# Designing a minibinder for ribosomal RNA small subunit methyltransferase J

The target is ribosomal RNA small subunit methyltransferase J from Idiomarinaceae. The site combines helical surface with neighbouring loops and is rich in lysine and arginine.

Target sequence: MTPTVALLAATPAFADAAKRLAEQYQLADSPQPDAEFVLYLDDDGLALHWLSMPKMTPLRINLGEGKSGFRARQASIKDEAIARAVGLGKGQRPRVLDATAGLGRDAFLLASMGCQVALSERHAVVAALLQDGLARAARRVDWLPERLYFAASDSLFSGAGLRSDIDVVYLDPMYPKAAGNKQRAAVKKDMQMFQQLVGADSDADALLEPALAMAQQRVVVKRPQHADWLAGLKPNSQIISKKHRFDVYQR

The binder has 69 residues and meets the site with two helices.

Starting sequence: NKEELIDLLKEIYDDIVYGLEEYHETSMLAIESGDGEITQFLMEALRDIYYEIEDDAKLYFKVLKRVLA

Modelled complex:
Amino acid sequence: MTPTVALLAATPAFADAAKRLAEQYQLADSPQPDAEFVLYLDDDGLALHWLSMPKMTPLRINLGEGKSGFRARQASIKDEAIARAVGLGKGQRPRVLDATAGLGRDAFLLASMGCQVALSERHAVVAALLQDGLARAARRVDWLPERLYFAASDSLFSGAGLRSDIDVVYLDPMYPKAAGNKQRAAVKKDMQMFQQLVGADSDADALLEPALAMAQQRVVVKRPQHADWLAGLKPNSQIISKKHRFDVYQR
Amino acid sequence: NKEELIDLLKEIYDDIVYGLEEYHETSMLAIESGDGEITQFLMEALRDIYYEIEDDAKLYFKVLKRVLA
Repeated sequence: MTPTVALLAATPAFADAAKRLAEQYQLADSPQPDAEFVLYLDDDGLALHWLSMPKMTPLRINLGEGKSGFRARQASIKDEAIARAVGLGKGQRPRVLDATAGLGRDAFLLASMGCQVALSERHAVVAALLQDGLARAARRVDWLPERLYFAASDSLFSGAGLRSDIDVVYLDPMYPKAAGNKQRAAVKKDMQMFQQLVGADSDADALLEPALAMAQQRVVVKRPQHADWLAGLKPNSQIISKKHRFDVYQR
Repeated sequence: NKEELIDLLKEIYDDIVYGLEEYHETSMLAIESGDGEITQFLMEALRDIYYEIEDDAKLYFKVLKRVLA
């Protein structure tokens, strides 16, 4: 069970806005006892603060900015393994559901290359950060409202919020760590907070069957190169990149 | 613009520095481990950190070329 996280104003000027967003995202609107995390709303949007690690930079989703934004602007369909995995190219622009949207980086990349991408994220705090990031990015990225949108937290199971049928379901679930107390040492700074907030996805195998039922063309599962198959099911094909593997399940 | 690209160089630099620190720390944990499964996990993590550093270094140079063009 995920602890309750509050959405609060960073300054009095944001008090009304913070209360409206807390209600909208179904988060607490007052300080919580013994909270590990808190969302603050400020001039730059929502940021997640790890209260026991105040020196860590708060987590904010900034789609189309920094390294990932530069990569997306420089991306070529020919060079991106994820594009080959989802069947993007040769006049094909599959409609994608990213059913484990997380920080939205892969979804943004696919949308930047021309796909229409629906985002689904079950964790309420991550969904709030993602929706805030989408709203801010929409003011800077003219194609974004047409191509990249938050559907619902449960879109994979219910179809809620989807604008269309889905050609490809994309899955990148959080993989359980084998190392216990050592896992933070092997993770990038922004991913440390995300992993601590979300934890391991112990039911990741359960995503494959609904994904196969929804996708009209294929399910693509992003894995570490040496990881077992999701749900123990052998994929039809695999695309190996230098850091990851994409397991492709054809329909 | 040029100012945004220079800010991006700083971001990449900071990520490389963080990655090098992670690499060393993870190496020390792997040496201290004594558990084959934990050691193997940490060695796989080291490979991933190495590739992130490599990607950041390549990106840095690419951005620098844009600044100097």

All structures and outcomes here are computed predictions, with no experimental confirmation. Each variant is built on and compared with the parent sequence, meaning the best design so far.

## The patch around target F70

The first variant, L8R with I12Q, is predicted to be harmful. In the parent sequence, binder L8 rests against target G66, K67 and F70, and binder I12 against K67. The variant has no reliable modelled placement, plausibly because polar groups replace nonpolar packing and a positive charge arrives beside a lysine.

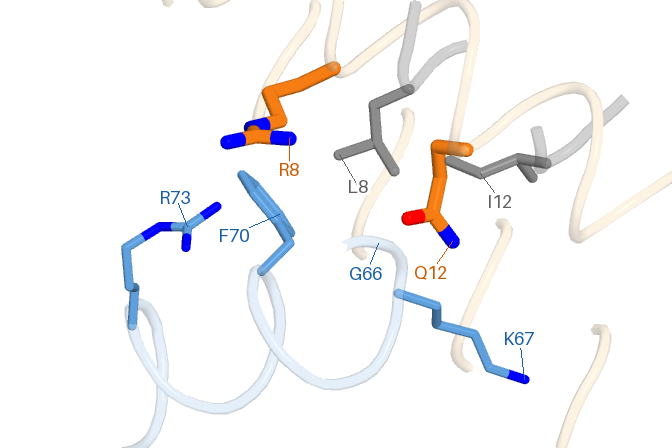
L8R and I12Q near target G66, K67 and F70, with old side chains gray, new ones orange and target residues blue. Dashes in these pictures mark polar contacts in a single prediction; a bond that most other predictions lack is treated as absent in the text.

Combining L8W and L29Y is expected to give a weaker binder. Again the placement is uncertain. Tryptophan may be too bulky beside target F70, though replacing binder L29, which lies against target K182, could also matter.

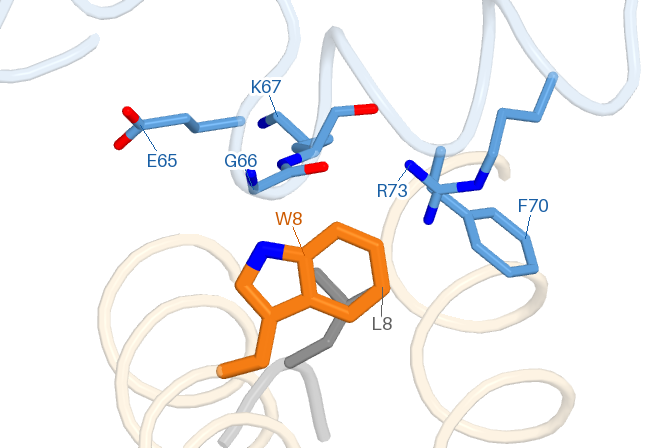
L8W near target G66, K67 and F70.

L8I with F41Q is predicted to be helpful, and both edits carry forward. Binder I8 keeps target G66 and F70, while binder E11 now packs against K67 and hydrogen-bonds to its backbone. Binder Q41 grazes target A179, where phenylalanine had no steady partner. Either edit could account for the gain.

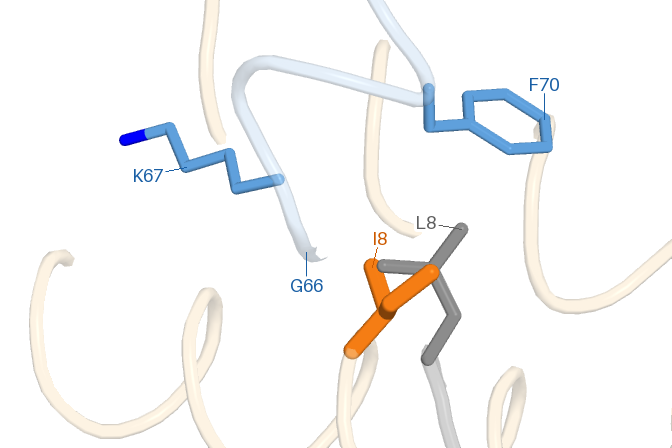
L8I beside target G66, K67 and F70.

## Target lysines and their surroundings

The pair D15L and E52N is predicted to be harmful. Binder D15 formed a salt bridge with target K67, and binder E52 with target K188 and K243. Leucine only packs against K67, and asparagine only hydrogen-bonds to K243, so lost charge pairing is the likely cost.

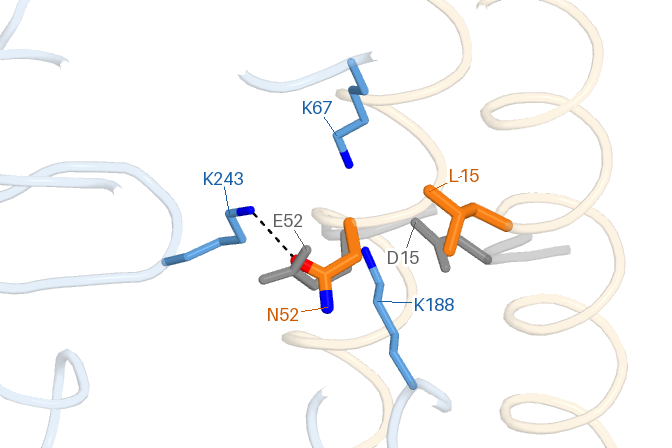
D15L and E52N among target K67, K188 and K243.

With L5I and D15Y, the design is expected to be a much weaker binder. No dependable pose emerges. Tyrosine cannot replace the salt bridge to target K67, and the reshaped binder residue 5 may fit target F70 less well.

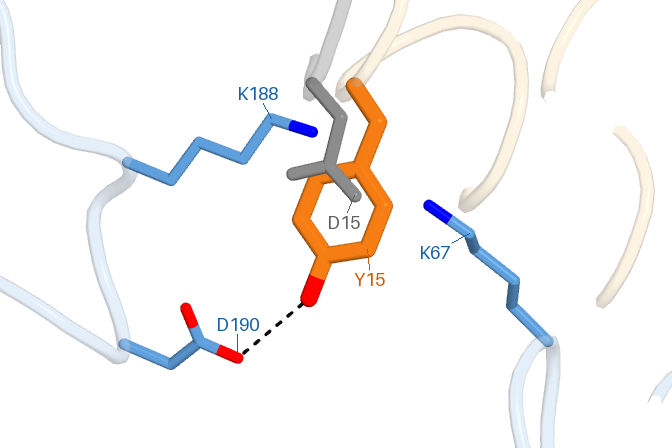
D15Y near target K67, K188 and D190.

T26L plus D56Q is predicted to be harmful. Binder position 26 has no steady contact before or after. Binder D56 bridged target K67 and K188, whereas glutamine hydrogen-bonds and packs with K67 alone. Added packing elsewhere apparently fails to make up for the missing charge.

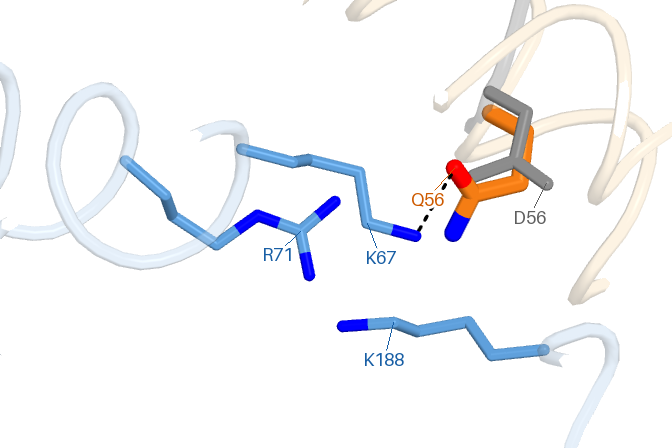
D56Q near target K67, R71 and K188.

Together, I8M and A45G are predicted to be very harmful. The binder cannot be placed reliably. Flexible methionine may suit target G66 and F70 less well than isoleucine. Binder A45 had no steady contact, but glycine could loosen its helix.

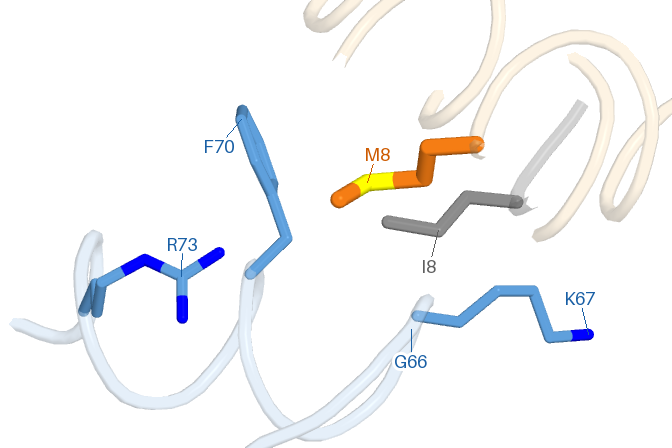
I8M beside target G66, K67 and F70.

## The target loops and the F70 helix

E22I with K62V is expected to make a stronger binder, and this becomes the parent sequence. Binder position 22 trades packing on target A185 for light contact with Q183, R184 and V187. Binder V62 settles against target F70, which lysine only brushed, and binder Q41 gains a hydrogen bond to target N181. A nonpolar neighbour probably suits the F70 ring, although neither edit is tested alone.

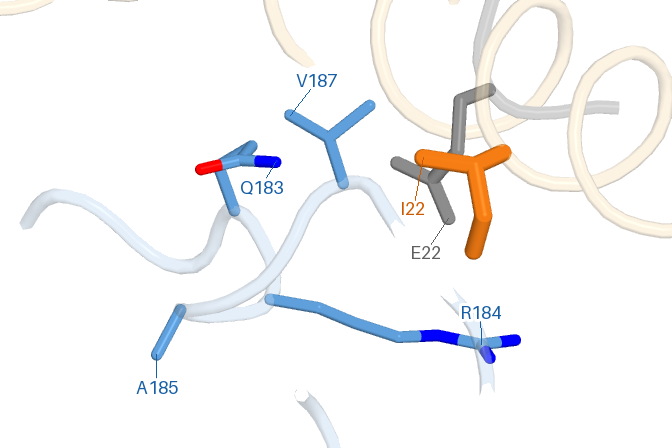
E22I near target Q183, R184, A185 and V187.

E44W and V63A are predicted to be helpful as a pair, and both are kept. Binder W44 lies against target H226, which glutamate scarcely reached. Binder A63 still meets target F70, while binder L59 and V62 gain target R71 and Q74, respectively. The larger ring may add useful surface, and the smaller alanine may let the helix sit closer.

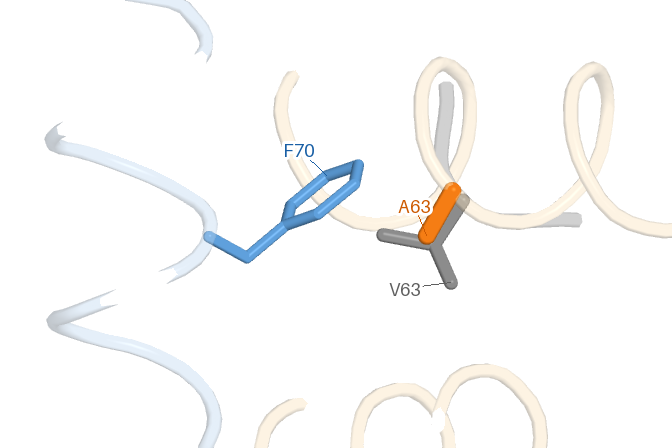
V63A beside target F70.

A variant carrying I12M and I49T is expected to be a weaker binder. Binder M12 keeps target K67 and adds F70, while binder position 49 shifts its faint contact from target Q183 and V187 to A186. These contacts do not explain the decline, though binder R47 also loses its hydrogen bond to the target K242 backbone.

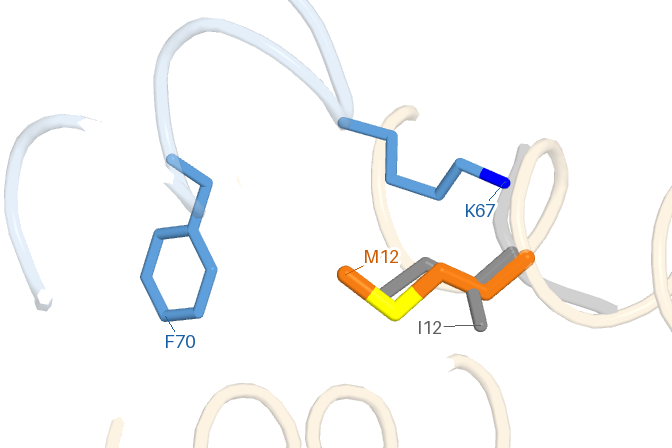
I12M beside target K67 and F70.

Y18E with W44Y is predicted to be harmless but no improvement, so the parent sequence stays. Binder Y18 covered target V187, K188 and K189 and hydrogen-bonded to Q192. Glutamate keeps K188 and bonds to the K189 backbone, while binder Y44 still packs against target H226. Gains and losses along the loop may roughly cancel.

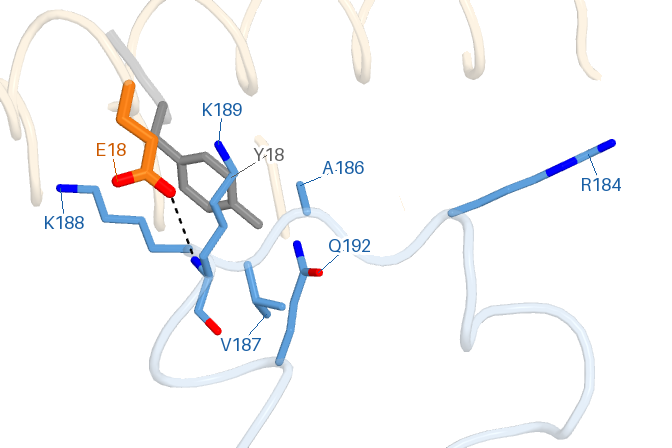
Y18E near target V187, K188, K189 and Q192.

Introducing I8P and R66F is predicted to be very harmful. Binder P8 retains target G66 and F70, and the binder's new F66 packs more fully against target F70 and Q74, although binder V62 loses Q74. So small a contact change suggests another cause, perhaps proline disturbing the first helix.

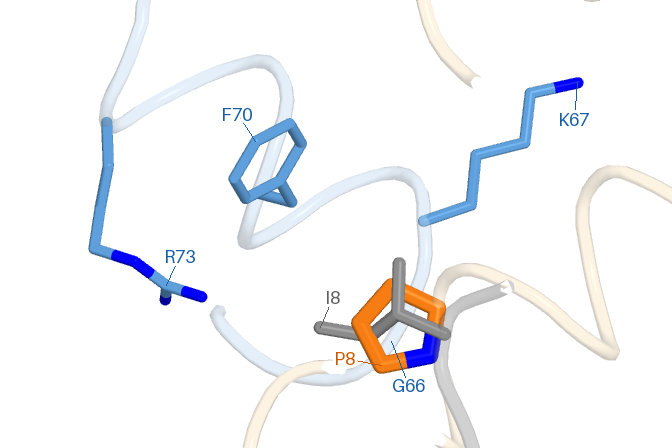
I8P near target G66, K67 and F70.

T26Y and I49D are expected to yield a weaker binder. Binder T26 packed against and hydrogen-bonded to target Q183; tyrosine instead reaches A185 and the R184 backbone. Binder D49 finds no steady partner, and binder I38, Q41 and L42 lose contacts with target N181 or Q183, suggesting a poorer fit to this loop.

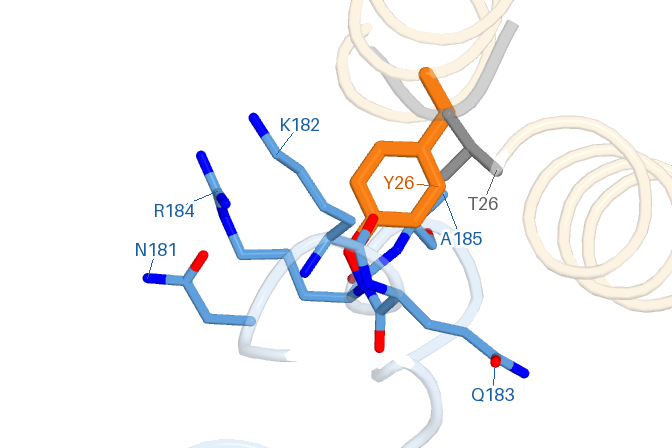
T26Y near target N181, Q183, R184 and A185.

## Around target K67, K242 and K243

Pairing D15E with R47T is predicted to be harmful. Binder E15 preserves the salt bridge to target K67 and adds packing on K188. Binder T47 loses arginine's hydrogen bond to the target K242 backbone. That is the more visible cost, but the longer acid could contribute too.

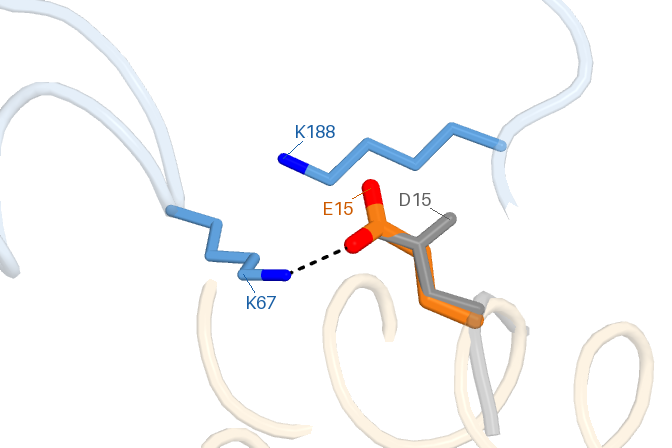
D15E near target K67 and K188.

With I8Q and L59F, a much weaker binder is expected. Binder Q8 loses target F70 and only skims G66, while binder F59 keeps target F70 and R71 but loses K67. Binder L5 and E11 also lose their contacts, so the whole patch appears to loosen.

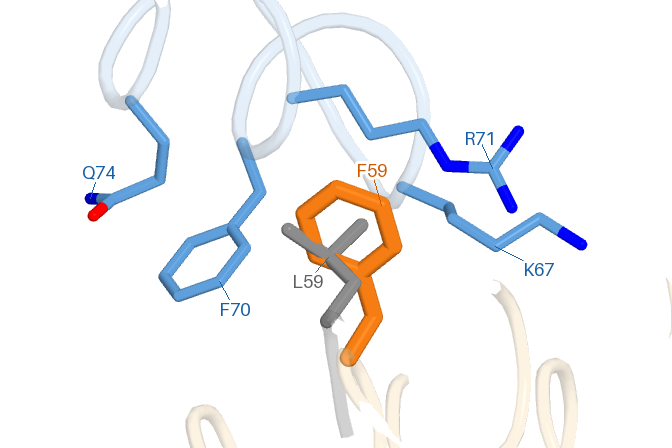
L59F among target K67, F70, R71 and Q74.

L29G plus D55N is predicted to be harmful. Glycine gives up leucine's packing against target Q183, and asparagine exchanges a salt bridge with target K243 for a glancing contact with R71. Binder E25 also loses its salt bridge to target R184, so the cost may be spread across both regions.

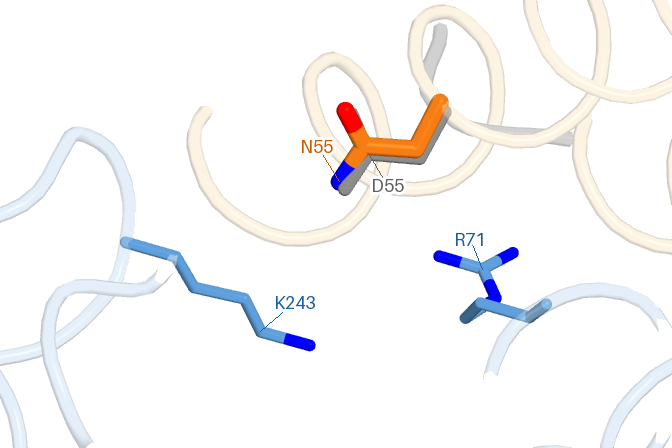
D55N near target R71 and K243.

The combination of G19P and D55G is predicted to be very harmful. Binder P19 packs more fully against target V187, but binder G55 cannot form the salt bridge to target K243, and several loop contacts disappear. Both new residues favor helices poorly, which may compound the loss.

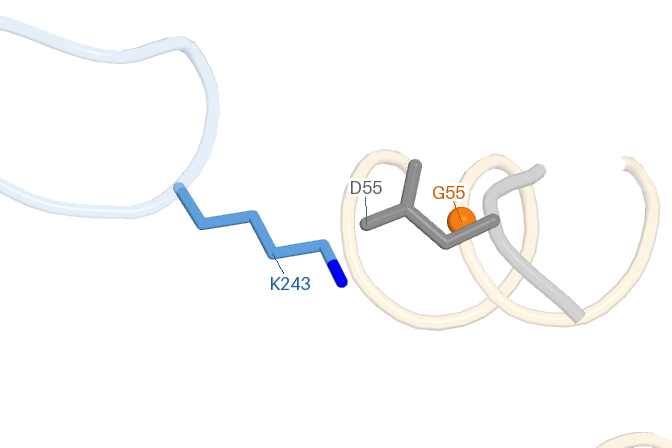
D55G beside target K243.

## What this target wants from a binder

The best design overall carries L8I, E22I, F41Q, E44W, K62V and V63A. It is expected to be a much stronger binder than the start, and its interface is modelled with confidence.

Final sequence: NKEELIDILKEIYDDIVYGLEIYHETSMLAIESGDGEITQQLMWALRDIYYEIEDDAKLYFVALKRVLA

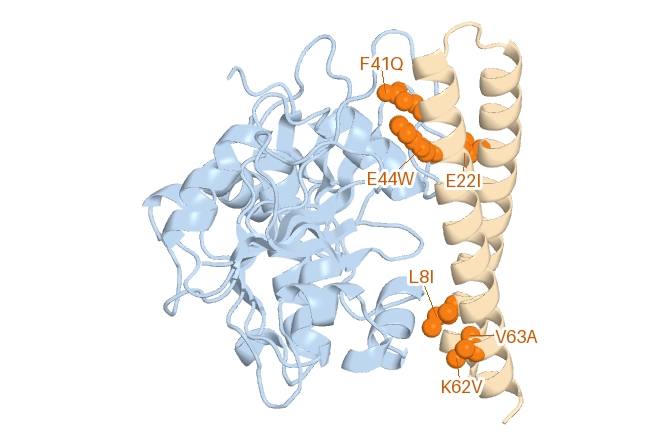
The final complex, with the target pale blue, the binder pale orange and side chains that differ from the start as orange spheres.

The predictions favor compact nonpolar side chains around target G66, K67 and F70, supplied by binder L5, I8, I12, L59, V62 and A63. They also favor acids at binder positions 15, 52, 55 and 56, facing target K67, K188 and K243.

Along the loops, the favored arrangement has binder T26 and L29 against target Q183, with hydrogen bonds from binder Q41 to target N181 and from binder R47 to the target K242 backbone. An aromatic residue at binder position 44 appears to suit target H226, and binder position 18 seems to accept tyrosine or glutamate.

The predictions argue against neutralizing those four acids, adding proline or glycine within the helices, or putting polar, bulky or flexible residues at binder position 8. Because every variant has two edits, these preferences for single positions remain inferences.